# Substitutions in a minibinder against LptC

The target is the bacterial LPS export ABC transporter periplasmic protein LptC.

Target sequence: MTAVSKYRYWLPLLPLLALLAGVYWLDKQVQQEIAVAAGNQRHDPDGIMDNFHATKMDLQGVPRFLLSATQMRHYPDHDTTELDFPRVTMLSSERPPLYVNGNRGNVSSRGDEVLFHENVVVRRDAGGDQSAMTLKTEYLRVLPNQDWVNTDRPVTMFNLNTTVHAIGLEMDNKARTMKLLSQVRSEHHVK

Starting binder: DLTIRIYYDDDDDVYVLEIDDGDETVTYTADSAEATMVDDVLIYIFTDDDGDKLIVLLPPLDGDDVKLTITKDDDGNLIINIEELD

Here is the predicted structure of the unmutated complex.
């Protein structure tokens, strides 16, 4: 028996192995193409909740922050959450509730930032030493853990006797302060 | 009636404070104006080109009668305090 006859046993396997490798490689290309097409062209939610409600408690178990929306959608690609018609209520033992609503919203992955977009309204009813107030803007950022609210967009704030316009606003609810950042224009009327 | 207006005059490049009591209008002009609210009190700070300040304190007003008080602090700043009468 010579070395040539030993080659005869495995020589037919080479084209079969090449075919199997080709099919395997093609299958991987198709699998990757499908995955790339799905990932590149789709931003699909993995969680949808209608009539969404959430409550955040303080360390004493007292509600401090209420969030609701007509729909919540979680997107896994960036770990983001989108809200339709979000509503936030900020509660305090010492102040009337602060209400925030808008047409669209986003919640950060850790739930430490809520963004409001489009027709944003901040409202407080009168109560205690606090007067009623309405503030309108196109964009608002809320940091519930810091009791902080801000925007860099135009704002209009008004109550019964007062109208104030500005570009940008910063509100520190712990300090009970609000800063109007620039281009302030106002009118106050007292009978 | 008392009307207080704050605005920017583009022609003169100044901020304007107008106080109108129905009979007379008093105006003040400044190079800059800042607005802050603390405990629902609006605080306007006007600064002229010498660095002198006029400070206006505007609490929430829902009554008919107000008192306007003008004082000067230890630093020479003018303070306008507007308070509601009973």
């Amino acid at each position: 028996m010579t070395a040539v006859s030993k080659y005869r046993y495995w020589l037919p396997l080479l084209p079969l192995l090449a075919l199997l490798a080709g099919v395997y490689w093609l299958d991987k290309q198709v699998q990757q193409e499908i995955a790339v097409a799905a990932g590149n062209q789709r931003h699909d939610p993995d969680g949808i909740m209608d009539n969404f409600h959430a409550t955040k408690m303080d360390l004493q178990g007292v509600p401090r922050f209420l969030l609701s929306a007509t729909q919540m959608r979680h997107y896994p690609d960036h770990d983001t959450t989108e809200l339709d018609f979000p509503r936030v209520t900020m509660l305090s033992s010492e102040r009337p509730p602060l209400y925030v609503n808008g047409n669209r919203g986003n919640v950060s992955s850790r739930g430490d930032e809520v963004l409001f977009h489009e027709n944003v309204v901040v409202r407080r009813d009168a109560g205690g030493d606090q007067s009623a107030m309405t503030l309108k803007t196109e964009y608002l950022r809320v940091l519930p853990n810091q009791d902080w609210v801000n925007t860099d967009r135009p704002v209009t704030m008004f109550n019964l006797n007062t109208t104030v316009h500005a570009i940008g606003l910063e509100m520190d609810n712990k300090a009970r302060t609000m800063k109007l950042l620039s281009q302030v224009r106002s009118e106050h009327h007292v009978k | 009636d008392l009307t207080i207006r704050i605005y920017y005059d583009d022609d003169d490049d100044v901020y304007v404070l107008e106080i109108d009591d129905g009979d007379e209008t008093v105006t003040y002009t400044a190079d800059s104006a800042e607005a802050t609210m603390v405990d629902d009190v609006l605080i306007y700070i006007f600064t002229d080109d010498d660095g002198d300040k006029l400070i206006v304190l505007l609490p929430p007003l829902d009554g008919d009668d107000v008192k306007l008080t003008i004082t000067k602090d230890d630093d020479g700043n003018l303070i306008i305090n507007i308070e509601e009468l009973d």

All structures and binding effects here are computed estimates that await experimental confirmation.

## Step 1: Y8F+A33F+D40N+I45R

Does Y8F+A33F+D40N+I45R undermine the parent, the best design so far?

Result: No, predicted binding keeps pace, and the parent stays. The binder's loop residue 40 trades a salt bridge with target R124 and a hydrogen bond to S131 for a hydrogen bond to Q130. Binder F33 reaches target V184, while positions 8 and 45 still make no steady contact.

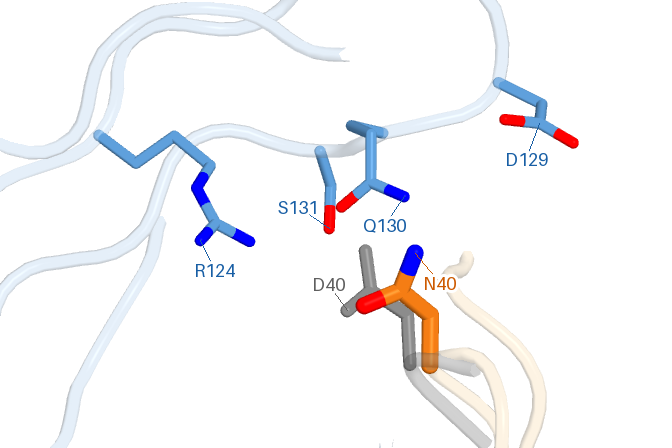
D40N near target R124, Q130 and S131, with the old side chain gray, the new one orange and target residues blue. The close-ups each come from a single predicted structure, whose polar contacts are dashed; the text counts only contacts that most of the models share.

## Step 2: L42W+Y44M+L58A+D64K

Will L42W+Y44M+L58A+D64K let the binder engage LptC more strongly?

Result: No, far less strongly by prediction, and no reliable complex emerges. In the parent, binder strand residues Y44 and L58 rest against target H188, with Y44 hydrogen-bonding to it and S186; L42 and D64 only graze LptC. Losing that support may matter, but no substitution is isolated.

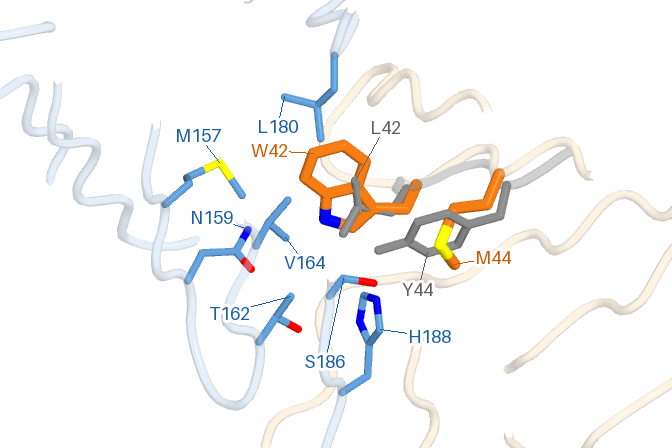
L42W and Y44M near target M157, V164, S186 and H188.

## Step 3: D1Y+M37F+D39Q+D40E

Should I worry about what D1Y+M37F+D39Q+D40E does to binding?

Result: Yes, it is predicted to worsen greatly. Uncharged binder Q39 loses the salt bridge to target R176, although E40 keeps the one to R124. Binder F37 adds contact with target L180, Y1 loses target K191, and binder Y44 leaves target H188. The lost charge pair is one plausible cause.

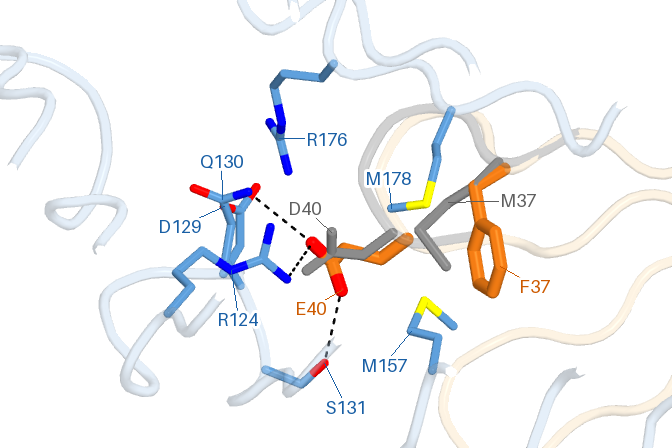
M37F and D40E near target R124, Q130, M157 and M178.

## Step 4: D1S+G63S

Is D1S+G63S affinity-enhancing, affinity-reducing or neutral?

Result: Affinity-reducing, according to the model. The binder's first residue keeps contact with target K191 but loses H189, along with a negative charge that may suit the nearby lysine. Binder loop position 63 skims target V190 before and after.

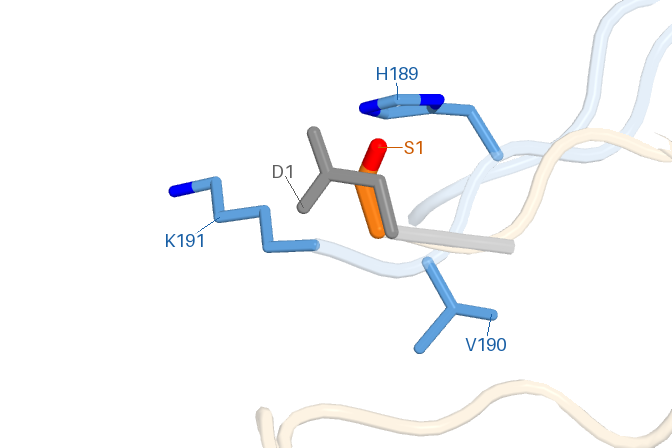
D1S beside target H189, V190 and K191.

## Step 5: T36S+D62R

Would T36S+D62R bind less well than the parent?

Result: No, it is expected to bind about as well, and is not adopted. Binder strand position 36 brushes target M178 and K179 with or without its methyl group. The binder's new loop arginine makes only faint contact with target N161.

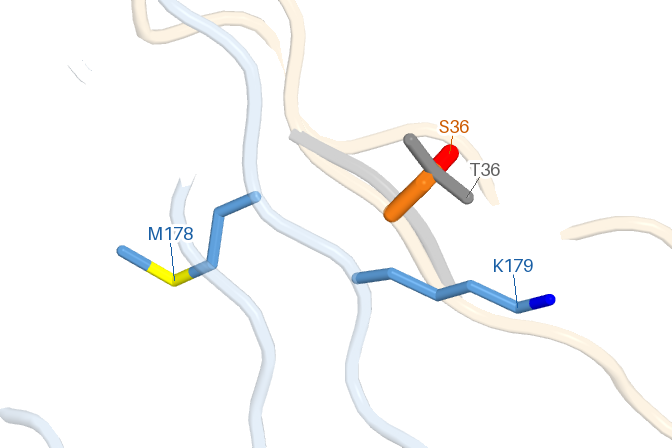
T36S beside target M178 and K179.

## Step 6: D39Y+D40T

Would D39Y+D40T be expected to raise or lower binding?

Result: Lower it sharply, most likely, with no dependable binding pose. The parent's loop aspartates pair with target R176 and R124. Neither tyrosine nor threonine can form a salt bridge, which may leave this positively charged patch without a partner.

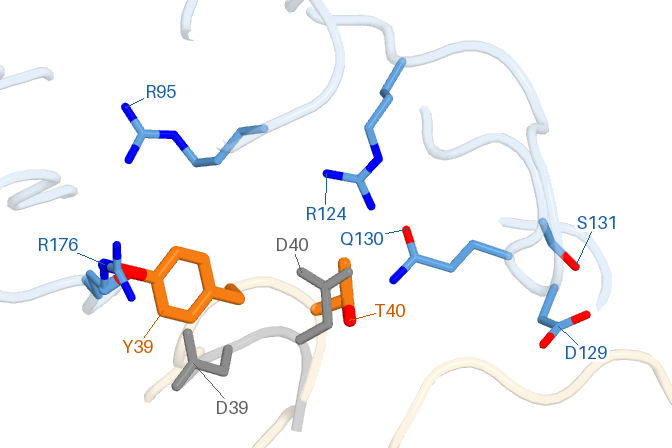
D39Y and D40T near target R124, S131 and R176.

## Step 7: I6Q+D39W

Does I6Q+D39W undermine what the parent does well?

Result: Yes, severely, by prediction. Binder Q6 and W39 keep their backbone hydrogen bonds to target S186 and R176, respectively, but the R176 salt bridge goes. Binder I4 and Y44 also lose side-chain contact with target H188. Every replacement of D39 has accompanied a large drop, suggesting its charge matters, though it never changes alone.

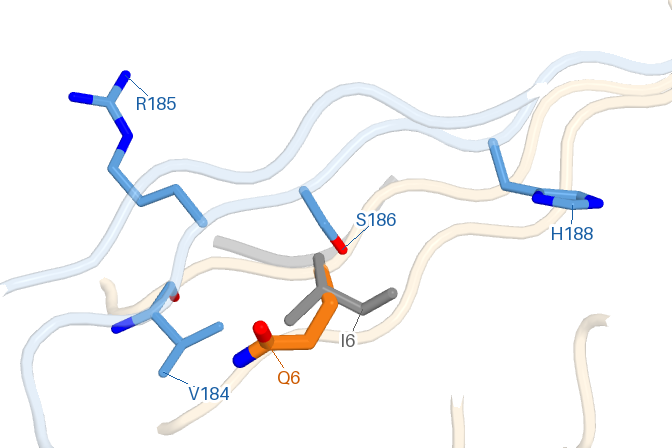
I6Q near target R185, S186 and H188.

## Step 8: L42F+L58I

Will L42F+L58I let the binder engage LptC more strongly?

Result: Yes, more strongly in the model, and this becomes the parent. Where binder L42 only grazed target M157, T162, V164 and H188, F42 sits firmly against them. Binder I58 preserves the contact with target H188. The phenyl ring plausibly fills this partly hydrophobic patch better, though credit belongs to the pair.

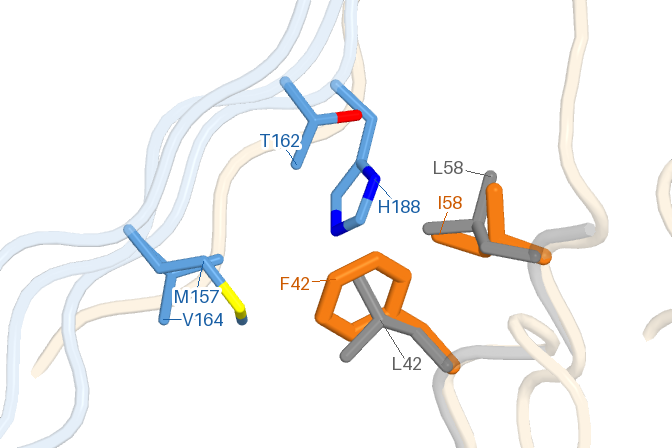
L42F and L58I against target M157, T162, V164 and H188.

## Step 9: A35D+Y44I

Should I worry about what A35D+Y44I does to binding?

Result: Yes, a steep decline is predicted. Binder I44 makes no steady contact, whereas tyrosine hydrogen-bonded to target S186 and H188. Binder D35 keeps alanine's contacts but places a charge against hydrophobic target L180 and V184. Either change could be costly.

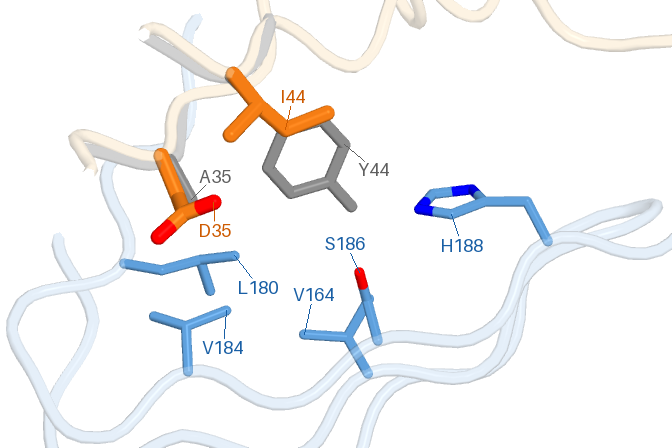
A35D and Y44I near target L180, V184, S186 and H188.

## Step 10: L2I+I58F

Is L2I+I58F affinity-enhancing, affinity-reducing or neutral?

Result: Affinity-reducing, as computed. Binder I2 retains the backbone hydrogen bond to target V190, and F58 lies against target H188 as isoleucine did. The contacts do not explain the decline.

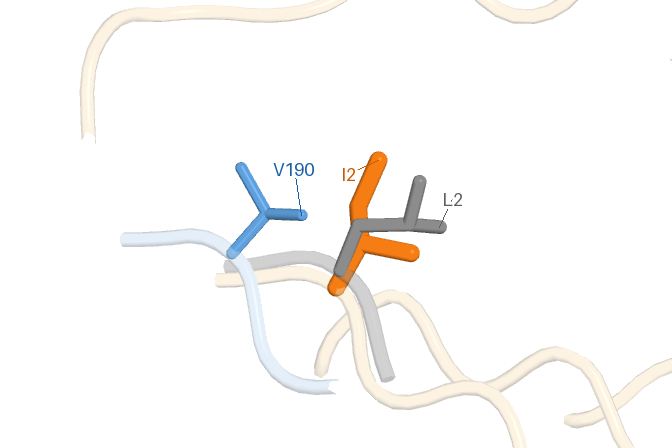
L2I beside target V190.

## Step 11: D1E+I58Y

Would D1E+I58Y bind less well than the parent?

Result: Yes, less well by prediction. Binder Y58 keeps target H188, reaches V190 and hydrogen-bonds to the H189 backbone. However, binder L61 loses target V190, T36 loses target K179, and E1 gives up aspartate's firm contacts with target H189 and K191. A ring at 58 may crowd its neighbors.

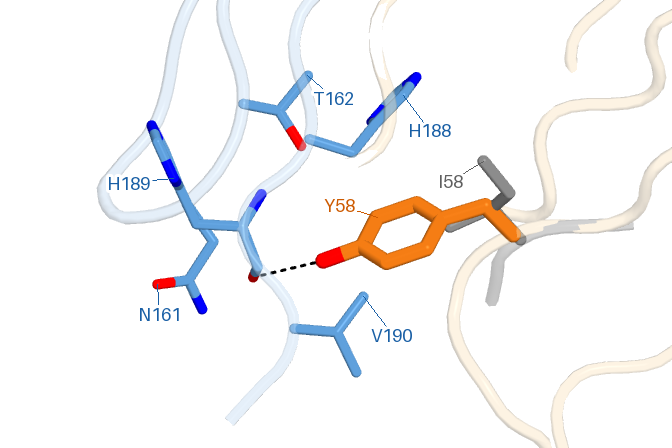
I58Y near target H188, H189 and V190.

## Step 12: F42L+Y44H

Would F42L+Y44H be expected to raise or lower binding?

Result: Lower it, most likely. Binder L42 makes only glancing contacts where phenylalanine fitted closely. Binder H44 still hydrogen-bonds to target S186 but no longer engages H188. Both substitutions loosen contact with that histidine, a plausible reason for the loss.

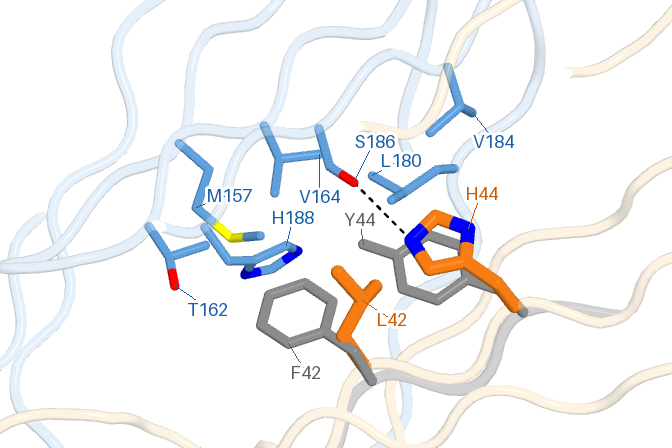
F42L and Y44H near target M157, V164, S186 and H188.

## Step 13: Y8R+D64E

Does Y8R+D64E undermine what the parent does well?

Result: No, modelled binding keeps pace, and the parent stays. Binder strand position 8 only skims target V184 with either side chain, and loop position 64 remains in faint contact with target K191. Both seem peripheral.

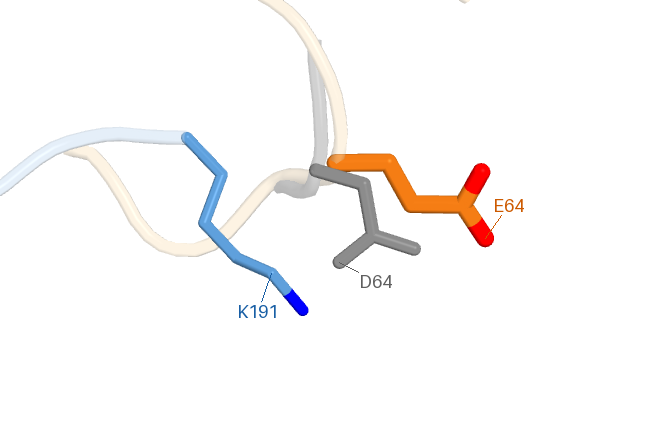
D64E near target K191.

## Step 14: A35L+T71I

Will A35L+T71I let the binder engage LptC more strongly?

Result: No, about as strongly by prediction, so it is not kept. Binder L35 holds target L180 and V184 and adds V164, but binder F42 loses V164, so the extra bulk may merely redistribute packing. Binder position 71 makes no steady contact either way.

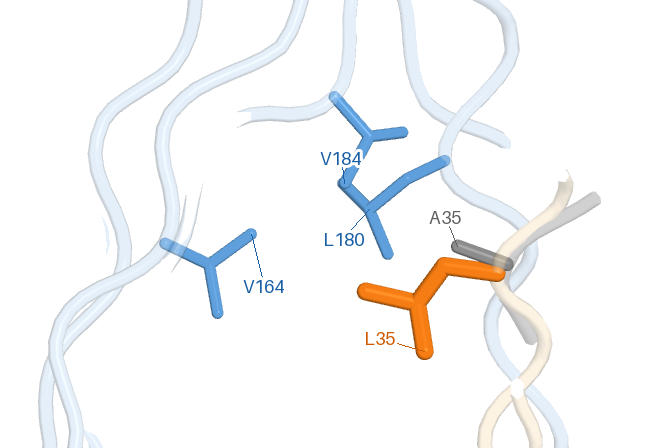
A35L against target V164, L180 and V184.

## Step 15: L2E+D40E

Should I worry about what L2E+D40E does to binding?

Result: No, predicted binding is left about the same, and the parent remains. Binder E40 preserves the salt bridge to target R124. Binder E2 keeps the backbone hydrogen bond to target V190 and adds side-chain contact, while neighboring T3 loses target E187 and H189. Backbone pairing may explain this tolerance at position 2.

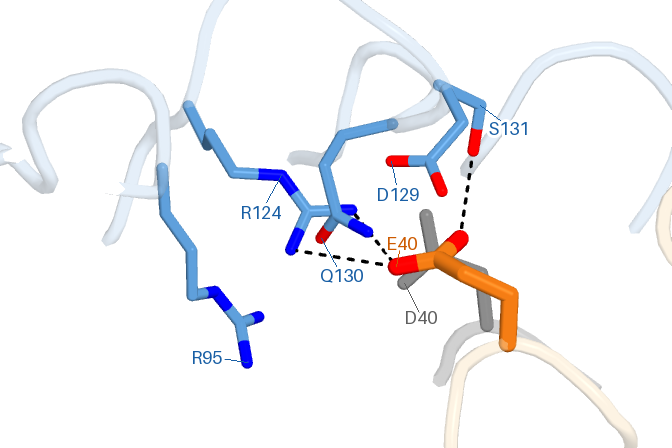
D40E near target R124, Q130 and S131.

## Step 16: I6V+D12A+A33L+D62R

Is I6V+D12A+A33L+D62R affinity-enhancing, affinity-reducing or neutral?

Result: Affinity-enhancing in the prediction, making it the new parent. Binder L33 reaches target V184, which alanine did not, and V6 retains the backbone bond to target S186. Binder L61 gains target N161, which R62 brushes; position 12 has no steady contact. Added packing may help, but F33 also reached V184 in a neutral step, so the cause is unresolved.

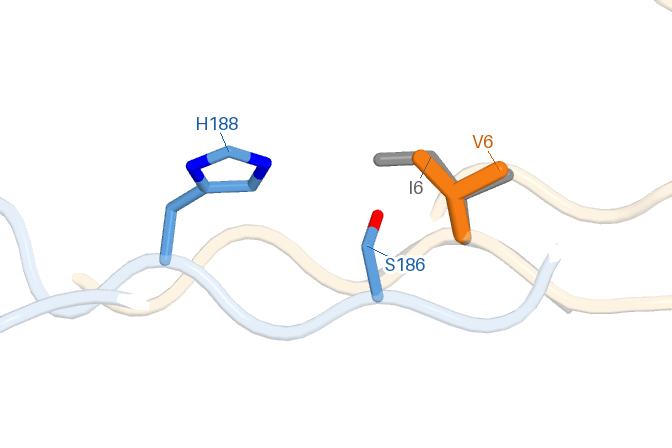
I6V near target S186 and H188.

## Step 17: D40N+G63S

Would D40N+G63S bind less well than the parent?

Result: No, about as well in the model, and it is not adopted. Binder N40 again swaps the salt bridge to target R124 for a hydrogen bond to Q130, which may compensate. Binder position 63 shifts its faint contact from target N161 and K191 to V190.

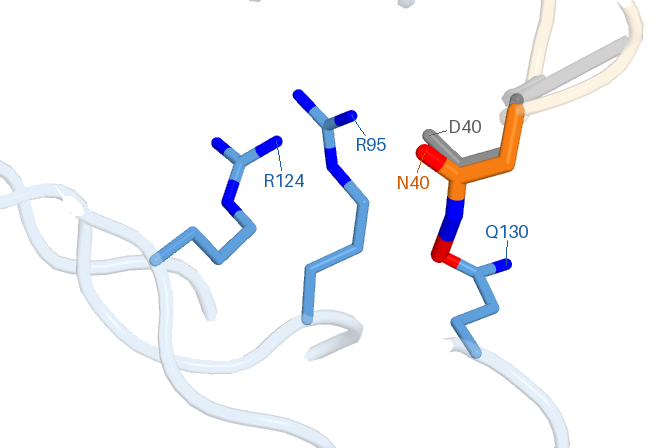
D40N near target R124 and Q130.

## Step 18: G63S+E84N

Would G63S+E84N be expected to raise or lower binding?

Result: Raise it, most likely, and both substitutions are kept. Neither binder S63 nor strand residue N84 contacts LptC steadily, although binder D1 gains contact with target H189. The contacts offer little explanation, and G63S has also appeared in weaker and neutral variants.

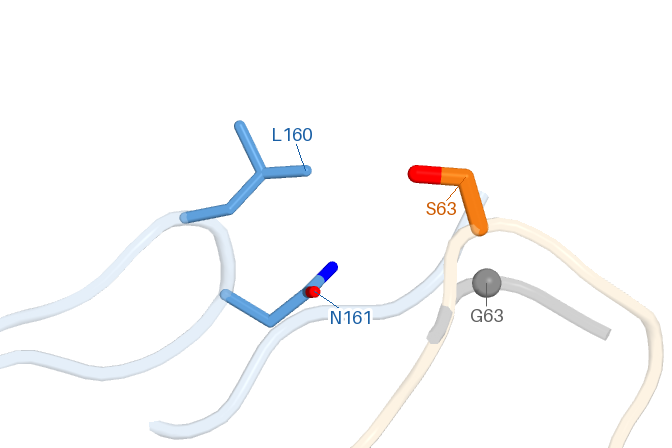
G63S near target L160 and N161.

## What LptC wants from a binder

The best design combines I6V+D12A+A33L+L42F+L58I+D62R+G63S+E84N. Its interface is confidently modelled, and its predicted binding is far better than the starting binder's.

Final binder: DLTIRVYYDDDADVYVLEIDDGDETVTYTADSLEATMVDDVFIYIFTDDDGDKLIVLIPPLRSDDVKLTITKDDDGNLIINIENLD

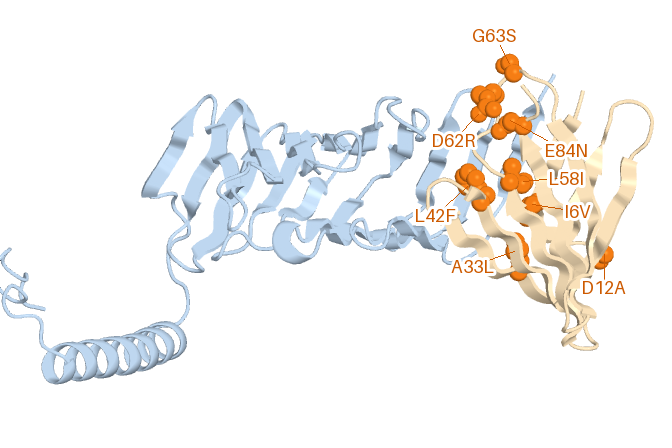
The final complex, with the target pale blue, the binder pale orange and side chains that differ from the start as orange spheres.

The predictions favor a binder that pairs with two target strands through backbone hydrogen bonds: binder positions 2, 4 and 6 with target V190, H188 and S186, and binder 35, 37 and 39 with target L180, M178 and R176.

Around target H188, they favor binder F42 to fill the adjoining patch, Y44 to supply both a ring and hydrogen bonds, and an aliphatic residue such as isoleucine at 58. Nonpolar side chains at binder 33 and 35 suit target V184. Binder D39 appears important opposite target R176, whereas position 40 accepts aspartate, glutamate or asparagine.

The predictions argue against replacing binder D1, D39 or Y44, placing a charge at 35, or putting an aromatic ring at 58. Because substitutions always came in groups, each of these preferences remains an inference.